How can one small binder satisfy a helix lined with lysine and arginine and, right beside it, a strand that offers backbone hydrogen bonds and hydrophobic side chains? That is the problem at this site on alanine--tRNA ligase from Candidatus Bathyarchaeota, and the binder is a nanobody. All structures and effects on binding here are presumably reasonable guesses from a predictive model, and none has been measured.

Target, possibly a single domain of the enzyme: MIQTANEAIKQNESTVTIFFGSNKKIANIVVMAGNTAVKKGVNAVEIVKKVAPIIGGGGGGKINFAQGGGPKPQNLQEAIRKAKELIKIQLEK

Starting nanobody: QVQLVESGGGSVQAGGSLRLSCAASGTTLSNLDFGWFRQAPGKEREGVAALDPSFNIMYYADSVKGRFTVSLDNAKNTVYLQMNSLKPEDTALYYCAAVEESDYDSIEPKDFDYWGQGTQVTVSA

Predicted complex (target, then binder):
Amino acid sequence: MIQTANEAIKQNESTVTIFFGSNKKIANIVVMAGNTAVKKGVNAVEIVKKVAPIIGGGGGGKINFAQGGGPKPQNLQEAIRKAKELIKIQLEK
Amino acid sequence: QVQLVESGGGSVQAGGSLRLSCAASGTTLSNLDFGWFRQAPGKEREGVAALDPSFNIMYYADSVKGRFTVSLDNAKNTVYLQMNSLKPEDTALYYCAAVEESDYDSIEPKDFDYWGQGTQVTVSA
Repeated sequence: MIQTANEAIKQNESTVTIFFGSNKKIANIVVMAGNTAVKKGVNAVEIVKKVAPIIGGGGGGKINFAQGGGPKPQNLQEAIRKAKELIKIQLEK
Repeated sequence: QVQLVESGGGSVQAGGSLRLSCAASGTTLSNLDFGWFRQAPGKEREGVAALDPSFNIMYYADSVKGRFTVSLDNAKNTVYLQMNSLKPEDTALYYCAAVEESDYDSIEPKDFDYWGQGTQVTVSA
């Protein structure tokens, strides 16, 4: 059975999912964490607050869901790389 | 030597579904990070989705959010891309890519070392 991205989080409780996008003017990043990932130490809002400045902006949210955006789309890949690094650090605690 | 072989491409009408497969050999899935990329005629190769199996991290471009899903089958050493609600703008050559797991991967082609030959997906109106 094929599921939407939102439904994937509900069924993959250990999964951390990152959505990303950009256009000529802005970039955005969203971090979603399943309940088990949160219990293992993942904090989506902490990640977004640290990576949103990389794309020149800010963000916020909850421990299991956060989003950010900013006016530096050229830095989106750096922000994604940093988000992966932070997730791995959080999971290794 | 790590090798990747894609399959599952084809032609479909808008609104249809396809599932792409990427069979890996030469190592286990847990040693690699994976990405799905696509290249439409006249455009740059772009990242569509990615998976870090060791940490269970999934990445999706906004353009495919809610329509595409990455999954894996460790027993078959295979990664999948389920593509639903296909649109003509999804028409492209789709590539599976992989790299040894690292902290510095992103969803850019230059970060991936191993590539399949590509499988064509054509979506007609």

Numbering runs sequentially along each chain, not by an antibody scheme. At the start, CDR2 and the adjoining framework pair with the target strand from V16 to F20, while the acidic CDR3 faces target Q77, R81, K84 and K88 on the helix. Each design is made from the current lead, initially this nanobody, and compared with it.

What happens with E101A and E108G in CDR3?

Result: The pair is predicted to be deleterious. E101 forms a salt bridge with target K88, and E108 forms one with target R81 while resting against target Q77. Alanine makes no lasting contact and glycine only grazes Q77, so lost charge pairing is a likely cause.

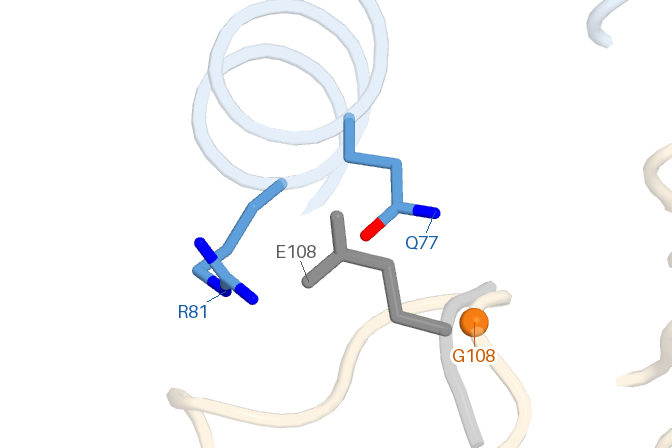
E108G near target Q77 and R81, with the old side chain gray, the new one orange and the target's residues blue. Dashes in these pictures mark polar contacts in a single prediction; the text follows the consensus of the predictions, so the two can differ.

How do N56G and M58P fare in CDR2?

Result: The calculation strongly disfavors them and finds no reliable binding arrangement. In the current lead, both positions touch target T15 and hydrogen-bond to the backbone of the target strand. Proline has no backbone NH to donate and fits poorly in a paired strand, making it the likelier culprit, though it is not tested alone.

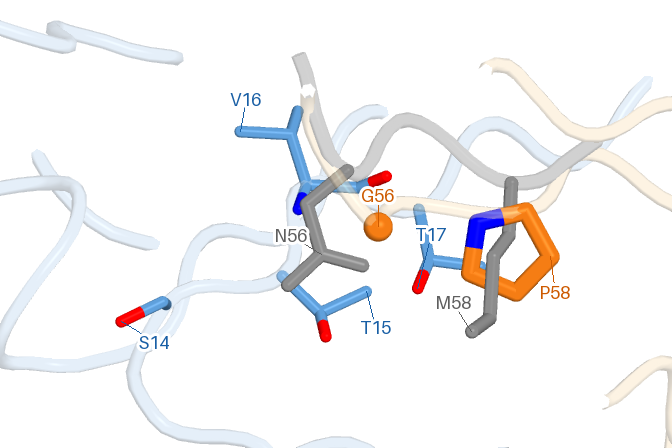
M58P and N56G laid onto the earlier design's pose, beside target S14, T15, V16 and T17.

What about F55A with M58V, in the same loop?

Result: The modelled interface improves, and this design becomes the current lead. F55 lies against target K88, L91 and E92, whereas alanine reaches only K88. V58 keeps the backbone bonds to target V16 and I18 and touches target T17 as well as T15. Valine's preference for strands may help, but the two edits share the credit.

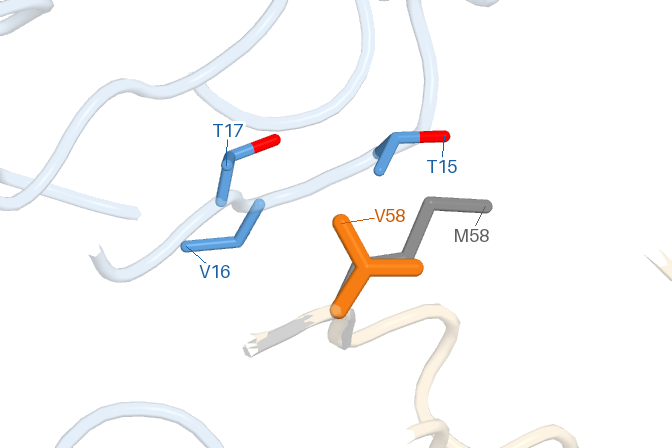
M58V beside target T15, V16 and T17.

What do D33T in CDR1 and Y59Q in CDR2 do?

Result: They give a poorer predicted binder. Threonine gives up D33's salt bridge to target K84, and binder D52 and S102 lose their hold on that lysine too. Glutamine keeps Y59's contact with target I18 but not with target I80. Both weaker charge pairing and reduced hydrophobic cover could contribute.

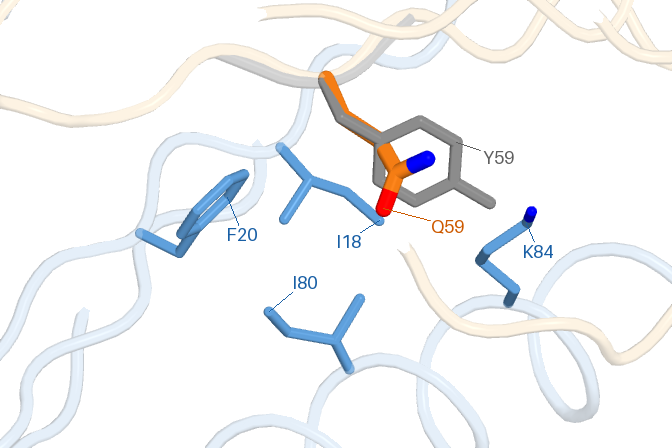
Y59Q with target I18, F20, I80 and K84.

How does CDR3 respond to S102K and D103T?

Result: The modelled interface deteriorates. S102's backbone hydrogen bonds to target K84 and K88 disappear, as does D103's salt bridge to K88, and neither new residue settles against the target. Adding a positive charge and removing a negative one probably suits this basic helix poorly.

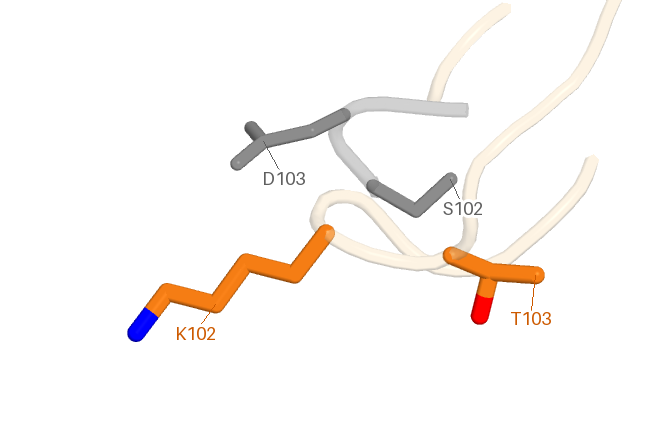
D103T and S102K, with the old binder laid onto the new pose and no target residue near enough to draw.

What follows from I57F in CDR2 and D103Y in CDR3?

Result: This is a much poorer predicted binder, with no dependable placement on the target. In the current lead, I57 nestles against target I87 and D103 pairs with target K88. Phenylalanine may be too bulky for that spot, and tyrosine cannot form the salt bridge, but there are no new contacts to check either idea.

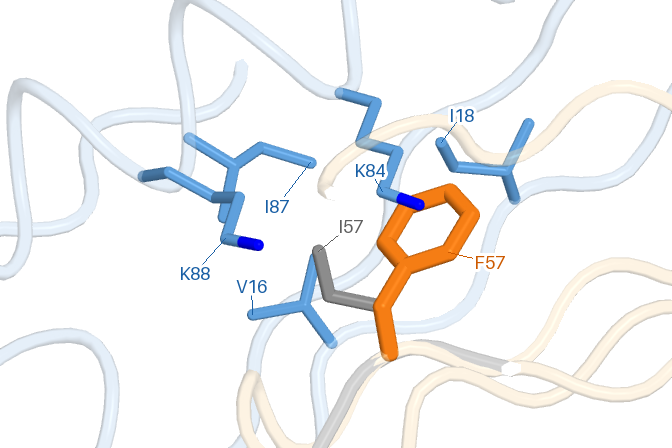
I57F laid onto the earlier design's pose, among target V16, I18, K84, I87 and K88.

What is the effect of I107V and E108D, each shorter by one carbon?

Result: The pair is predicted to be beneficial and joins F55A and M58V in the current lead. V107 still meets target F20, and D108 keeps the salt bridge to target R81 while adding a backbone hydrogen bond with target Q77. Binder D103 gains a backbone bond to target E85 and D105 settles against target K84, though Y104 loses its backbone bond to R81. The shorter side chains may let the loop seat more closely.

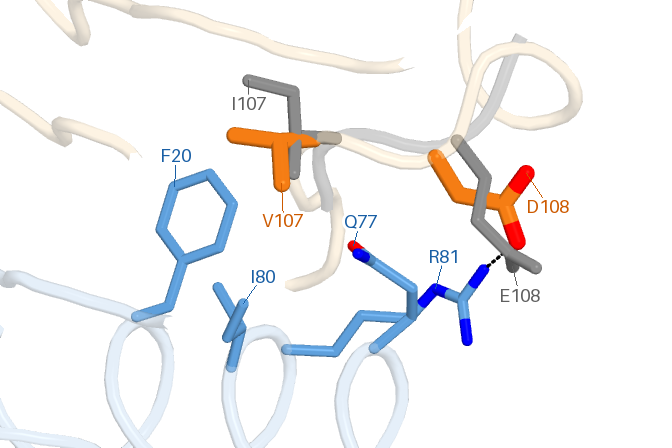
I107V and E108D with target F20, Q77, I80 and R81.

Where does N56G with D105T leave the design?

Result: The combination is predicted to be neutral, so the current lead stays. Glycine drops N56's hydrogen bonds to target S14 and T15 but keeps the backbone bond to target V16. Threonine replaces D105's salt bridge to target K84 with a hydrogen bond, which may suffice because other binder carboxylates still serve that lysine.

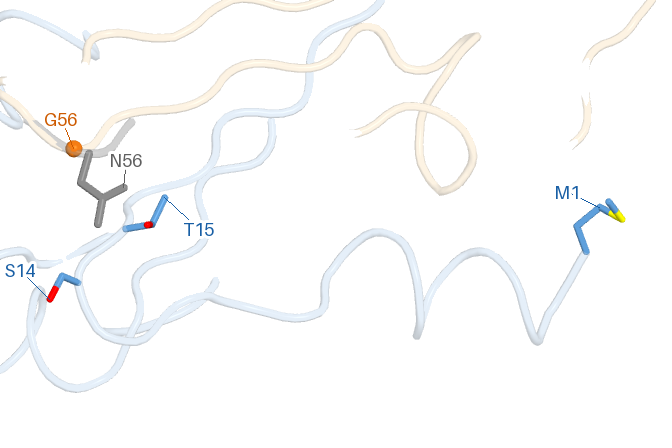
N56G near target M1, S14 and T15.

How do P53F and N56D play out in CDR2?

Result: They are predicted to be highly deleterious, leaving no trustworthy model of the complex. P53 has no regular target contact, but its ring may shape the loop. Aspartate lacks the side-chain NH2 that N56 can donate near target S14 and T15. The contacts cannot say which edit matters.

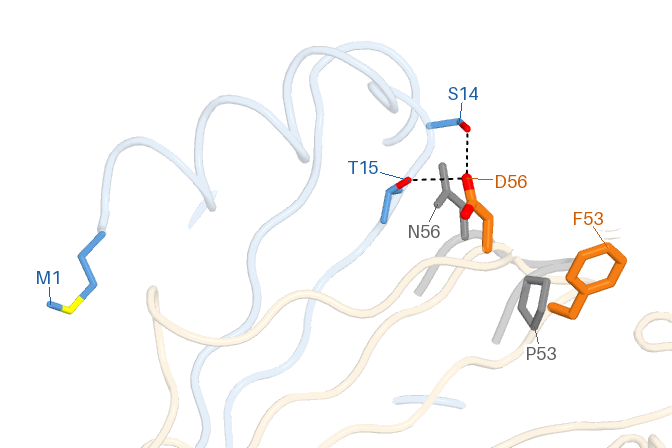
N56D and P53F, with target M1, S14 and T15.

And A55L together with N56G?

Result: The calculation has no real preference, and neither edit is kept. Leucine extends A55's contact with target K88 to target K84, while glycine again retains only the backbone bond to target V16. Binder D52 and E101 lose their salt bridges to K88, so added packing may offset lost polar contacts.

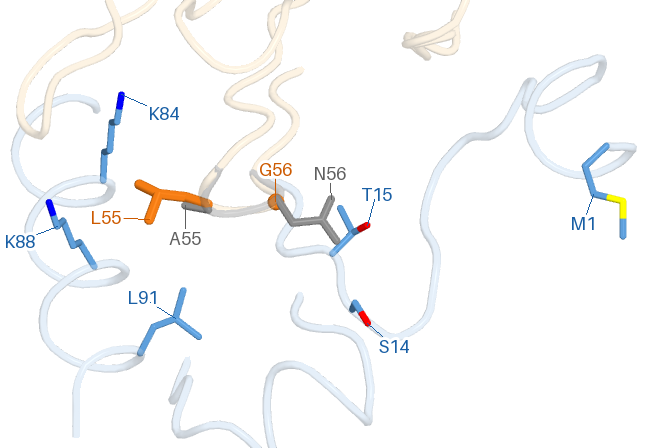
N56G and A55L with target M1, S14, T15, K84, K88 and L91.

What if N56G is paired with Y104V in CDR3?

Result: The modelled interface deteriorates sharply. G56 behaves as in the neutral designs, which points toward Y104V or the combination. Y104 lies across target R81 and E85, whereas valine hardly reaches R81. Binder E101 loses its salt bridge to target K88 and D103 its backbone bond to E85, suggesting that valine unsettles the surrounding loop.

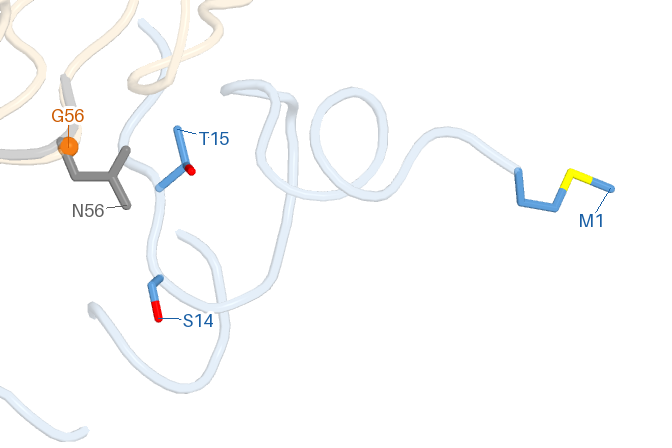
N56G beside target M1, S14 and T15.

What comes of V107I and D108R?

Result: They are disfavored by the calculation. Isoleucine touches more of the target than valine, reaching Q77 and I80 as well as F20. Arginine, however, replaces D108's salt bridge to target R81 with a like charge, a plausible cost. Binder D103 and Y104 also lose contact with target E85.

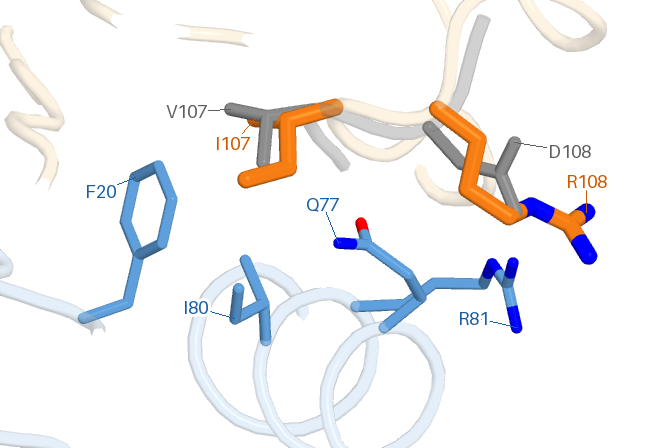
V107I and D108R with target F20, Q77, I80 and R81.

How about V107K and D108T at the same positions?

Result: The predicted binder is far poorer. Neither new residue holds on to the target, so the contacts with target F20, Q77 and R81 made from these positions vanish, and binder D103 loses its backbone bond to target E85. Lysine is probably a poor partner for F20, and threonine has no charge to offer R81.

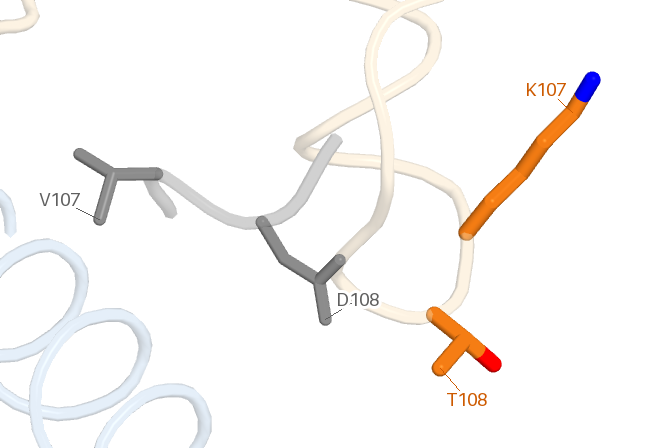
V107K and D108T, with the old binder laid onto the new pose and no target residue within drawing range.

What do A55N and N56S do to CDR2?

Result: The calculation strongly disfavors them and cannot place the binder with confidence. In the current lead, A55 touches target K88 and N56 bonds to target S14, T15 and V16. Since leucine at 55 with glycine at 56 is tolerated, the contacts do not explain so large an effect; altered loop shape is one possibility.

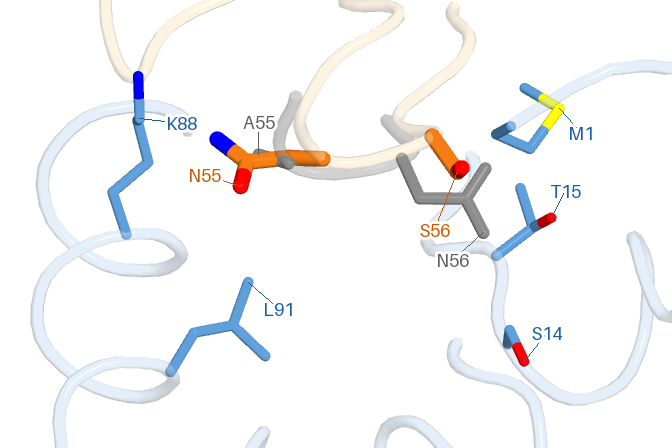
N56S and A55N laid onto the earlier design's pose, with target M1, S14, T15, K88 and L91.

How do S106K and D108H fare in CDR3?

Result: They are predicted to be strongly deleterious. S106 hydrogen-bonds to target Q77 and fits against target I80 and R81, and lysine keeps none of this. Histidine still touches Q77 but loses D108's salt bridge to R81. A long, positive side chain beside that arginine, with less acid to balance it, is a likely problem.

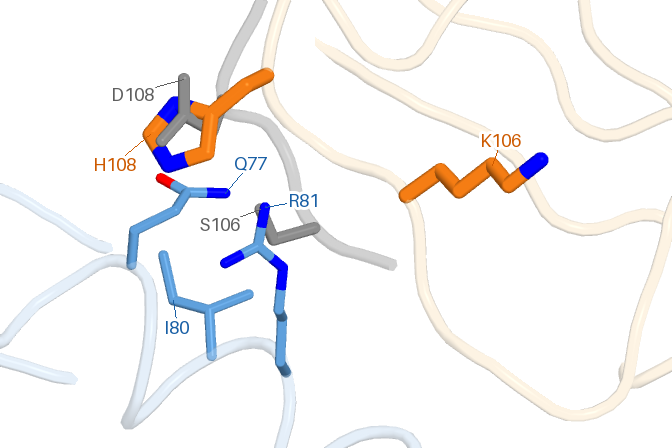
D108H and S106K with target Q77, I80 and R81.

What happens with Y104D and D105S?

Result: The modelled interface is about as good as before, and the edits are not carried forward. Aspartate gives up Y104's packing on target R81 and E85, while serine trades D105's salt bridge to target K84 for hydrogen bonds. The ring is therefore not indispensable in the model. Unlike valine, aspartate at 104 may compensate by keeping negative charge near the basic helix.

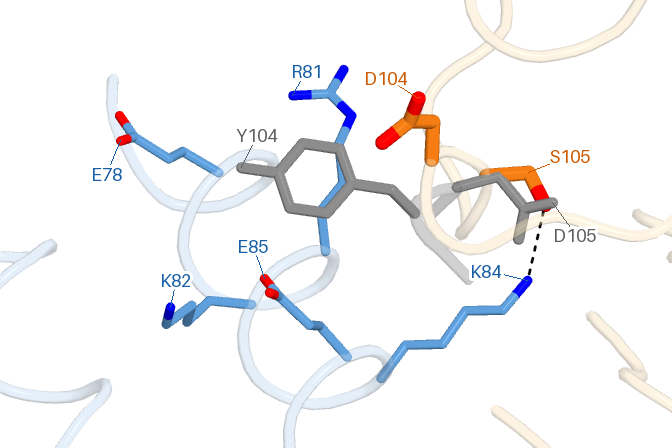
Y104D and D105S with target E78, R81, K82, K84 and E85.

What about V58M and D108E, which restore the starting residues?

Result: The modelled interface deteriorates markedly. Methionine keeps the strand pairing but loses target T17, and glutamate keeps the salt bridge to target R81 but loses the backbone bond with target Q77. Binder N56, Y59 and D103 also shed contacts with target S14, F20 and E85, respectively. Exact fit appears to matter even when charge is conserved, though the two edits are not separated.

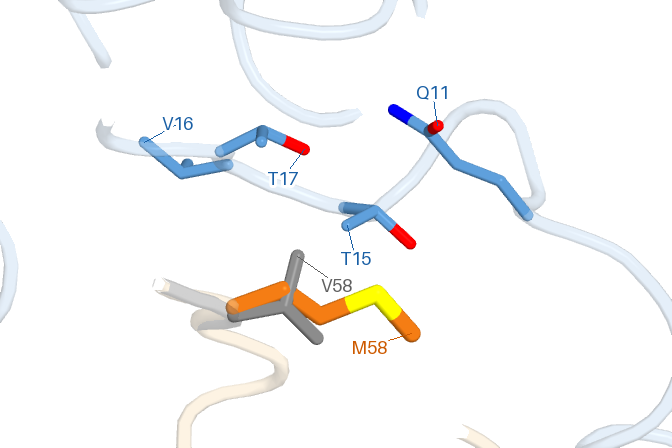
V58M with target Q11, T15, V16 and T17.

The best design overall carries F55A, M58V, I107V and E108D. It is a far better predicted binder than the starting nanobody, and its interface is modelled with confidence.

Final sequence: QVQLVESGGGSVQAGGSLRLSCAASGTTLSNLDFGWFRQAPGKEREGVAALDPSANIVYYADSVKGRFTVSLDNAKNTVYLQMNSLKPEDTALYYCAAVEESDYDSVDPKDFDYWGQGTQVTVSA

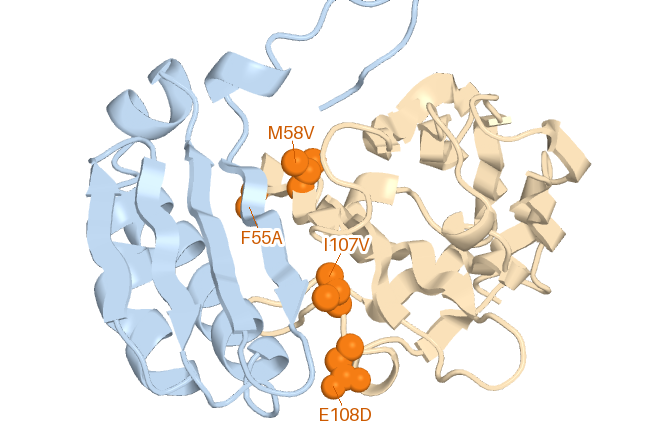
The final complex, with the target pale blue, the binder pale orange and side chains that differ from the start as orange spheres.

So what does this target want from a binder? Along the strand, the predictions favor unbroken backbone pairing from binder positions 56, 58, 60 and 62, with valine at 58. Binder I57, Y59 and V107 supply hydrophobic cover for target I18, F20, I80 and I87, and alanine is enough at 55.

Along the helix, the predictions favor acids: binder D33 and D52 at target K84, E101 and D103 at target K88, and D108 and D111 at target R81. The short aspartate at 108 features in the best design, alongside a small polar serine at 106. Position 105 tolerates a hydroxyl side chain, and in some combinations 56 accepts glycine and 104 aspartate.

The calculation disfavors designs that put lysine or arginine into the contacting part of CDR3, remove the acid at 33, 101, 103 or 108, or carry proline at 58, valine at 104 or phenylalanine at 53 or 57. Because every design changes a pair of residues, these remain inferences about individual positions.